Side-chain substitutions in a minibinder against a Bacillota lyase/dioxygenase

The target is a lyase/dioxygenase from Bacillota, or possibly one domain of it: MIINKIGKVTIYVKDQEDAKDFWLNKVGFVLKFEQPMGPDFSWIEVGPSEDEFTTLVLYSREAMEQHDPSKIAHPSILFSTSDIESAYEKLKQNGVEVGEMLRMPFGNMFSFKDQDGNDYILREDK

The starting design is a minibinder of 90 residues: SDKEEEKEAVKLIEKIQDAMEEVADNPDDSKAYKKAKKLFKEFLDKYGNSSVLKSQLEMFKIAIADFMEEVGNISPQAFQLFQEFLNKLQ

Here is the predicted structure of the unmutated complex.
């Protein structure tokens, strides 16, 4: 086996503090790592739990535009939950924009938007 | 409104999924194929080029792919029908 795990997925955010608020306080992720890297930006990683290996890197869009703007893209991410009805209501209660629930035989799904209007899919996997 | 259009699209998607299951369960039933094809055409005509429903279309493509993976020994005719629909959603 050449690759064992997906380690980090980068999203490019307009404002890192707004992104932290969204993922930590509205989605309920935990802060995995944060270190200042310059006067106006930090390295920030969040994830669903302390023991989840894969992290979401909340990278400053402005900083990447200065370094290599060709890297700025939004990845298609499908997140997993064990209780999609609870997740749907919690995200709504926290003011997150959610789409209509799509009920399918291999897992119900809905989309939600982050603070910058980027879309994600959440699917129930039991 | 966009929210109401999304609700109507979700209802039609769920009908199409039911029709796809009917074809997979009854691979020799020409009525099941006709019903599925009619619903596919209705969806493509109404929503095939919709920019408003991007997330719903992405989710539906995922659901179709999951369905085909799980029922991989369906008839070649049923598989081809589903693949043609999936390709037109691209």
């Amino acid at each position: 086996m050449i690759i064992n795990k997906i380690g980090k997925v980068t999203i490019y955010v307009k404002d890192q503090e707004d992104a932290k608020d969204f993922w930590l306080n509205k989605v309920g992720f935990v802060l995995k790592f944060e270190q200042p890297m310059g006067p106006d930006f930090s390295w920030i990683e969040v994830g669903p739990s302390e023991d989840e290996f894969t992290t979401l890197v909340l990278y400053s869009r402005e900083a990447m535009e200065q370094h290599d703007p060709s890297k700025i893209a939004h990845p298609s991410i499908l997140f997993s939950t064990s209780d999609i009805e609870s997740a749907y209501e919690k995200l709504k209660q926290n003011g997150v924009e959610v789409g209509e629930m799509l009920r399918m035989p291999f897992g119900n799904m809905f989309s939600f938007k982050d603070q910058d209007g980027n879309d994600y899919i959440l699917r129930e996997d039991k | 409104s966009d929210k109401e259009e999304e609700k109507e699209a979700v209802k039609l998607i769920e009908k199409i999924q039911d029709a796809m299951e009917e074809v997979a369960d009854n691979p020799d039933d020409s009525k099941a194929y006709k019903k599925a094809k009619k619903l596919f055409k209705e969806f493509l005509d109404k929503y095939g080029n919709s920019s408003v429903l991007k997330s719903q279309l992405e989710m539906f493509k995922i659901a179709i792919a999951d369905f085909m993976e799980e029922v991989g020994n369906i008839s070649p005719q049923a598989f081809q029908l589903f693949q043609e629909f999936l390709n037109k959603l691209q």

All structures and binding outcomes described here are predicted by computer rather than measured.

The first mutant of the binder carries aspartate in place of Val10, isoleucine in place of Met59 and methionine in place of Asp66, and is predicted to bind far worse. In the starting design, Val10 rests on target Leu102, Met59 lies against target Met109, Phe110 and Ile121, and Asp66 forms a salt bridge with target Arg123. The mutant cannot be placed reliably, so the new charge, the branched side chain and the loss of the acid are all possible causes. The starting design remains the parent sequence, which is replaced only when a mutant improves on it.

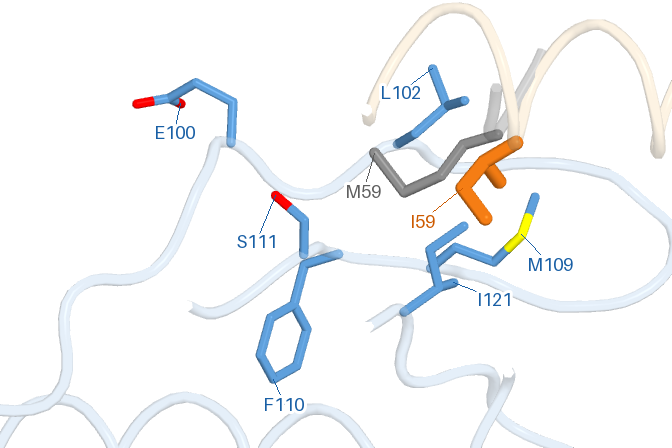
Isoleucine (orange) in place of Met59 (gray), laid onto the parent's pose, with target residues including Met109, Phe110 and Ile121 in blue. Only one of the repeated predictions is pictured each time, with dashes for its possible hydrogen bonds; the description keeps to bonds found in a majority of the models.

Isoleucine in place of Glu14, with aspartate in place of Glu70, is predicted to diminish binding greatly. Glu14 hydrogen-bonds to the backbone of target Arg103, whereas the nonpolar isoleucine only grazes that residue. Asp70 still meets target Phe106, but the binder's Val10 and Gln17 lose target Leu102 and Pro105 respectively, suggesting a loosened first helix.

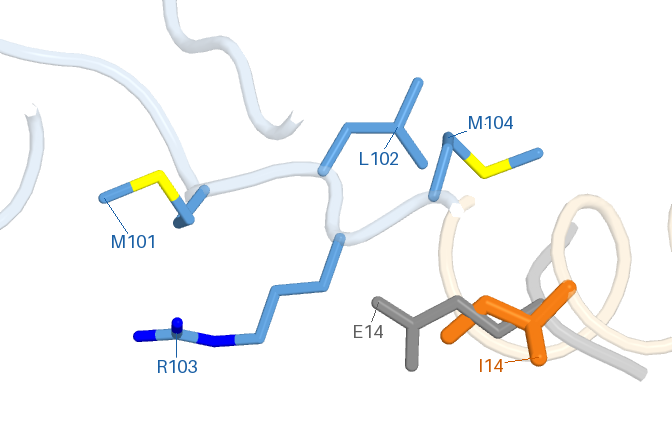
Isoleucine in place of Glu14, beside target Met101 to Met104.

With valine in place of Glu14 and isoleucine in place of Met59, the design is predicted to bind much worse. No dependable complex emerges. Valine cannot supply a side-chain hydrogen bond, and isoleucine lacks methionine's flexible reach, so either could be responsible.

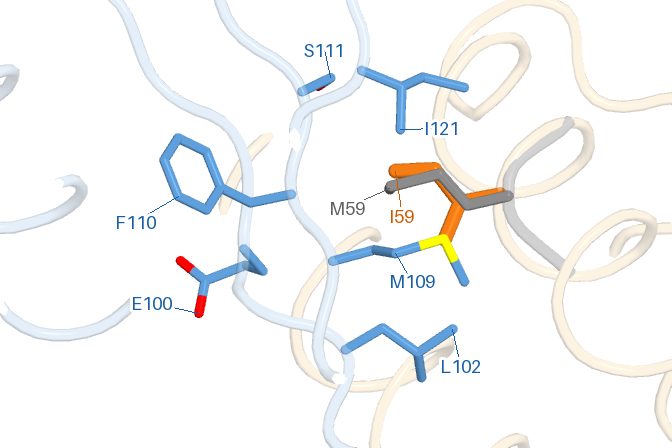
Isoleucine in place of Met59, with target Leu102, Met109, Phe110 and Ile121.

The next mutant has isoleucine in place of Val10 and valine in place of Glu14, and is predicted to bind worse. Position 10 trades target Leu102 for Glu100, presumably a poorer partner for a hydrocarbon side chain. Position 14 gives up its bond to the target backbone and finds no lasting contact.

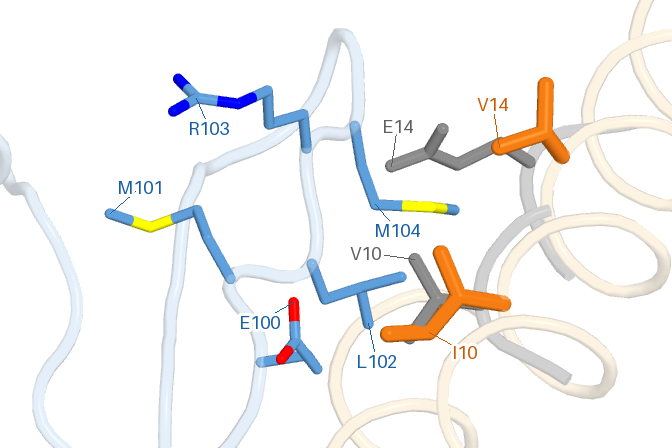
Isoleucine in place of Val10 and valine in place of Glu14, along target Glu100 to Met104.

Serine in place of Lys3 and tyrosine in place of Glu70 leave predicted binding essentially unchanged. Neither residue at position 3 engages the target steadily, and tyrosine lies against target Phe106 as glutamate did. Other contacts shift without net benefit, and the substitutions are not retained.

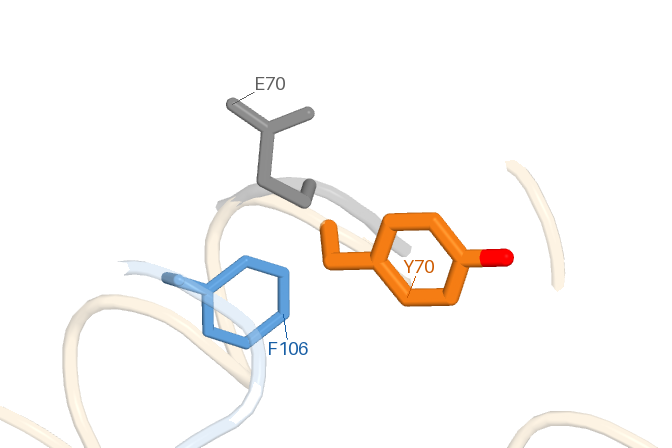
Tyrosine in place of Glu70, beside target Phe106.

A mutant combining lysine in place of Glu6, aspartate in place of Glu21 and tyrosine in place of Phe60 is predicted to bind far worse. In the parent sequence, Glu6 touches target Gly99 and Glu100 and hydrogen-bonds to the latter's backbone, while Glu21 and Phe60 only skim the target. Lysine would remove the repulsion between the two glutamates, but the backbone bond may matter more. Without a trustworthy pose, the cause stays open.

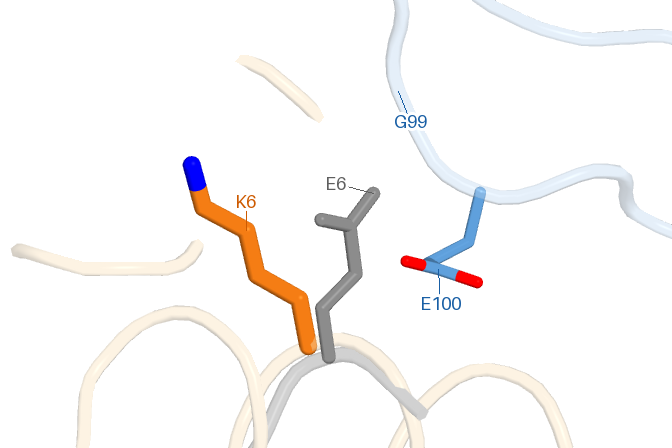
Lysine in place of Glu6, near target Gly99 and Glu100.

Tyrosine in place of Lys7, phenylalanine in place of Glu14 and methionine in place of Ala63 are predicted to diminish binding sharply. The original residues meet target Glu100, Arg103 and Met104, respectively. The mutant has no well-defined position on the target, perhaps because it loses the hydrogen bond at position 14 or crowds the space that alanine occupied.

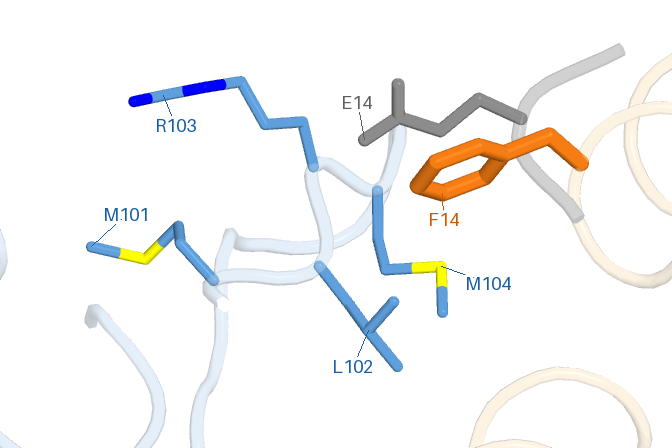
Phenylalanine in place of Glu14, with target Met101 to Met104.

With asparagine in place of Glu6, histidine in place of Lys7 and methionine in place of Val10, the design is predicted to bind worse. Met10 reaches both Glu100 and Leu102 of the target, but Asn6 and His7 merely brush Glu100. The hydrogen bonds from binder positions 6, 14 and 56 to the target backbone disappear, and added packing apparently does not make up for them.

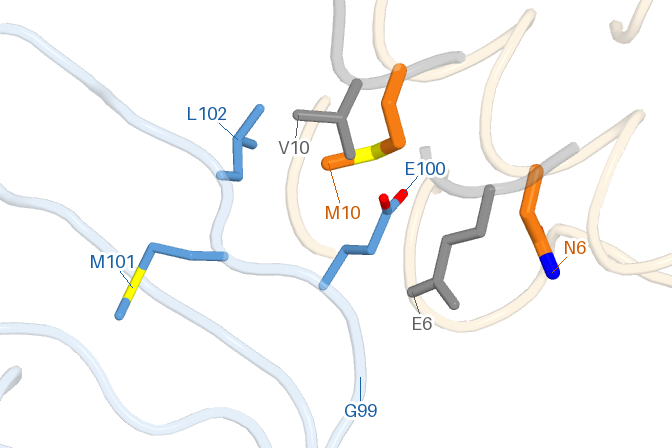
Methionine in place of Val10 and asparagine in place of Glu6, along target Gly99 to Leu102.

Histidine in place of Ile13, glycine in place of Glu14 and tyrosine in place of Phe67 give a mutant predicted to bind much worse. Ile13 spans target Leu102 and Met104, but the more polar histidine keeps only Leu102, and Gly14 makes no stable contact. Tyr67 reaches target Pro105 as well as Phe106, a gain that seems outweighed by the losses along the first helix.

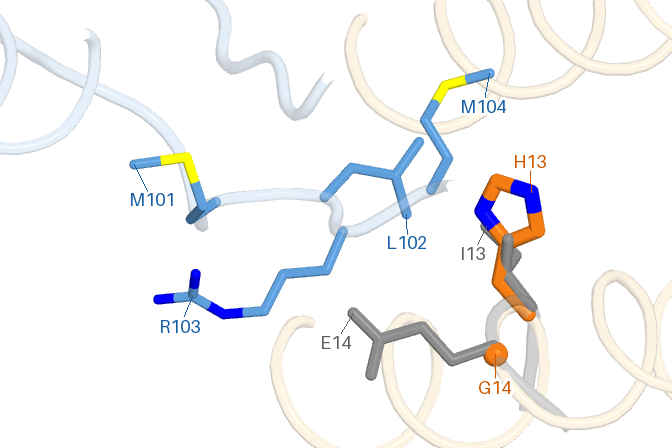
Histidine in place of Ile13 and glycine in place of Glu14, facing target Met101 to Met104.

A mutant with valine in place of Ile13 and phenylalanine in place of Gln17 is predicted to bind about as well as the parent sequence, and is not carried forward. The shorter valine holds target Leu102 but loses Met104, while Phe17 keeps target Met104 but loses Pro105. The binder's Ile62 gains target Met109, which may offset these losses.

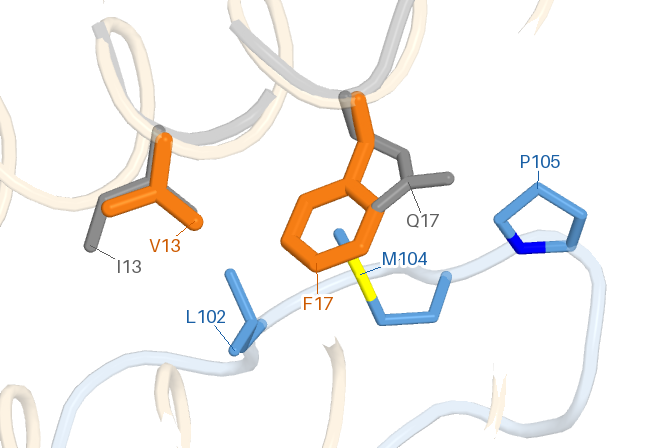
Phenylalanine in place of Gln17 and valine in place of Ile13, with target Leu102, Met104 and Pro105.

Tyrosine in place of Glu21, together with leucine in place of Met59, is predicted to diminish binding severely. The mutant yields no credible complex. Every mutant that replaces Met59 fares poorly, suggesting that its unbranched chain suits the hydrophobic face of the target's strands, although it is never changed alone.

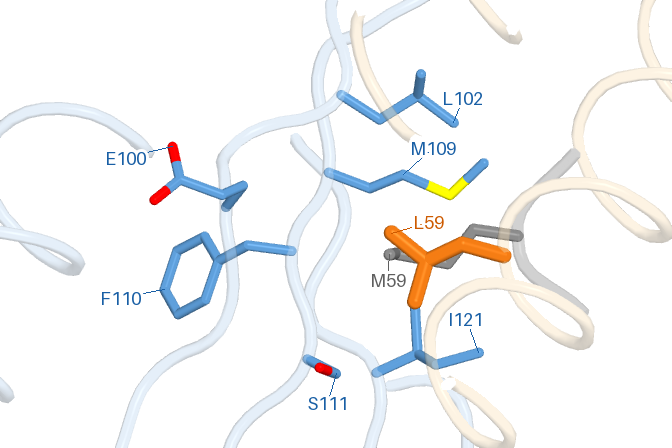
Leucine in place of Met59, with target Met109, Phe110 and Ile121.

With histidine in place of Lys3, aspartate in place of Ser55 and leucine in place of Phe67, the design is predicted to bind far worse. Ser55 sits near target Ser111 and Asp119, where a new acid could be repelled, and leucine removes the aromatic ring that lay against target Phe106. Both explanations are tentative because the mutant's placement is uncertain.

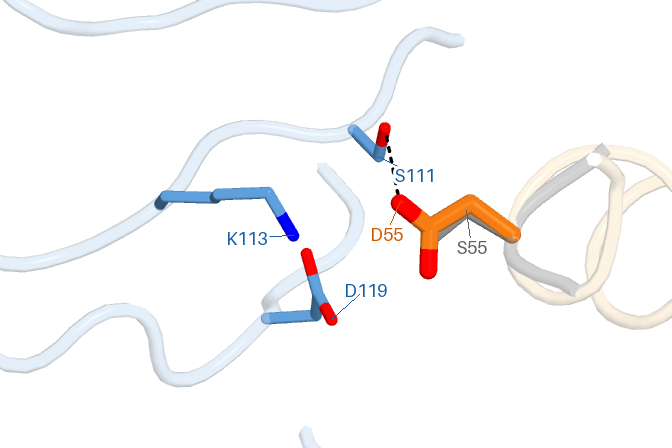
Aspartate in place of Ser55, near target Ser111, Lys113 and Asp119.

Glutamine in place of Glu14, methionine in place of Glu21 and serine in place of Phe67 are predicted to boost binding. Gln14 keeps the hydrogen bond to the backbone of target Arg103 and also lies against Arg103 and Met104. Its neutral amide can both donate and accept hydrogen bonds, which may suit an exposed backbone. Met21 covers target Pro105 and Phe106, a nonpolar loop that glutamate scarcely reached, while Ser67 retains little contact with Phe106. No single substitution can be credited, and all three enter the new parent sequence.

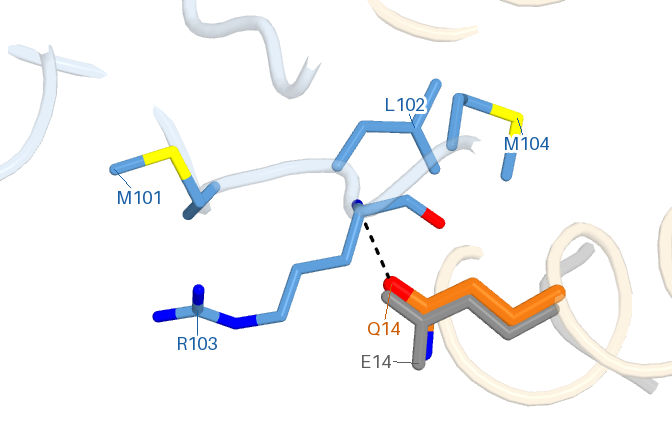
Glutamine in place of Glu14, beside target Met101 to Met104.

Glycine in place of Gln17 and alanine in place of Glu70 give a mutant predicted to bind far better. Glycine surrenders most of glutamine's contact with target Met104 and Pro105, while alanine still meets target Phe106. Meanwhile the binder's Ile13 settles against Met104 and its Ser67 against Phe106. The smaller residues may let the target loop fit more closely between the binder's helices, though their separate effects are unknown. Both join the parent sequence.

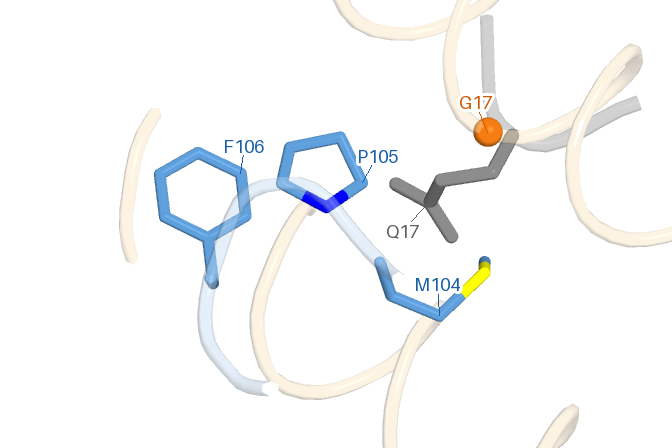
Glycine in place of Gln17, with target Met104, Pro105 and Phe106.

A mutant with glutamate in place of Gln14, lysine in place of Gly17 and phenylalanine in place of Ser67 is predicted to bind much worse. Here Glu14 fails to bond to the backbone of target Arg103. Lys17 and Phe67 add contacts along target Met104 to Phe106, yet the binder's Ile13, Met21 and Ile62 lose target Met104, Phe106 and Met109, respectively. Bulk beside the loop may hold the rest of the interface away.

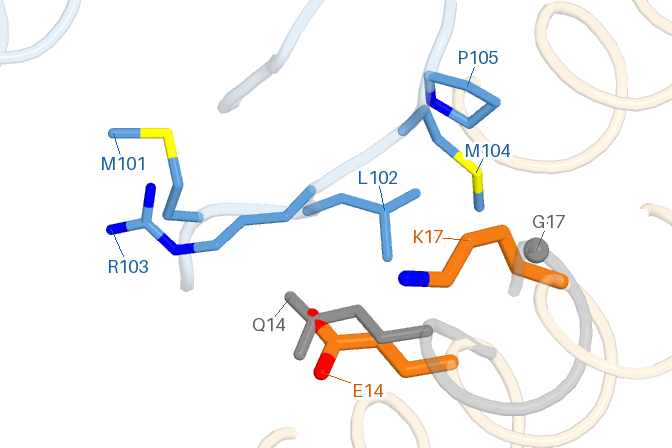
Glutamate in place of Gln14 and lysine in place of Gly17, along target Met101 to Pro105.

Asparagine in place of Lys3, lysine in place of Glu6 and arginine in place of Lys7 are predicted to diminish binding. Arg7 still touches target Glu100, but Asn3 and Lys6 have no persistent partner, and binder positions 6 and 56 lose their bonds to the Glu100 backbone. An opposite charge at position 6 thus seems a poor exchange for these bonds.

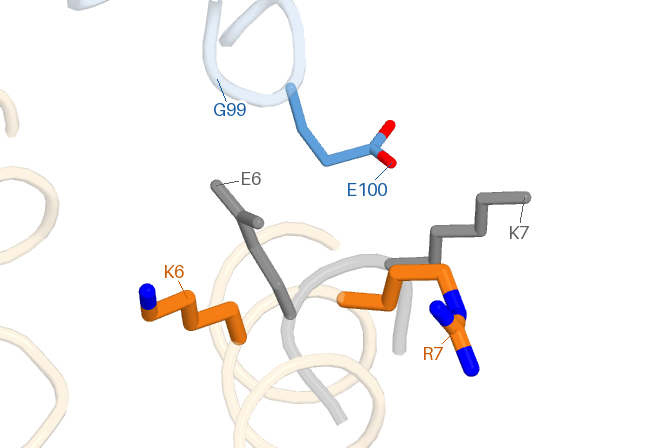
Lysine in place of Glu6 and arginine in place of Lys7, near target Gly99 and Glu100.

The best design carries Gln14, Gly17, Met21, Ser67 and Ala70, has a confidently modelled interface, and is predicted to bind far better than the starting design: SDKEEEKEAVKLIQKIGDAMMEVADNPDDSKAYKKAKKLFKEFLDKYGNSSVLKSQLEMFKIAIADSMEAVGNISPQAFQLFQEFLNKLQ

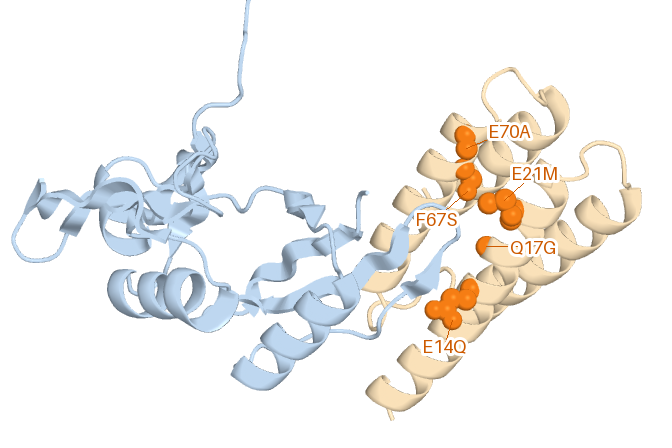
The final complex, with the target in pale blue, the binder in pale orange and the side chains that differ from the start as orange spheres.

The predictions favor a binder whose first and third helices combine hydrogen bonds to the target backbone with hydrophobic packing, although every preference is inferred from combined substitutions. Glu6 and Gln56 bond to target Glu100, Gln14 bonds to target Arg103, and Asp66 pairs with target Arg123. Aliphatic residues at binder positions 10 and 13 cover target Leu102, with Ile13, Phe60 and Ala63 around target Met104. The flexible Met59, helped by Ile62, lies across the strand surface formed by target Leu78, Met109, Phe110 and Ile121.

Around target Pro105 and Phe106, the predictions favor methionine at binder position 21 and small residues at 17, 67 and 70. They disfavor nonpolar residues or glycine at 14, branched replacements for Met59, lysine at 6 and, more tentatively, an acid at 55 or renewed bulk beside the loop.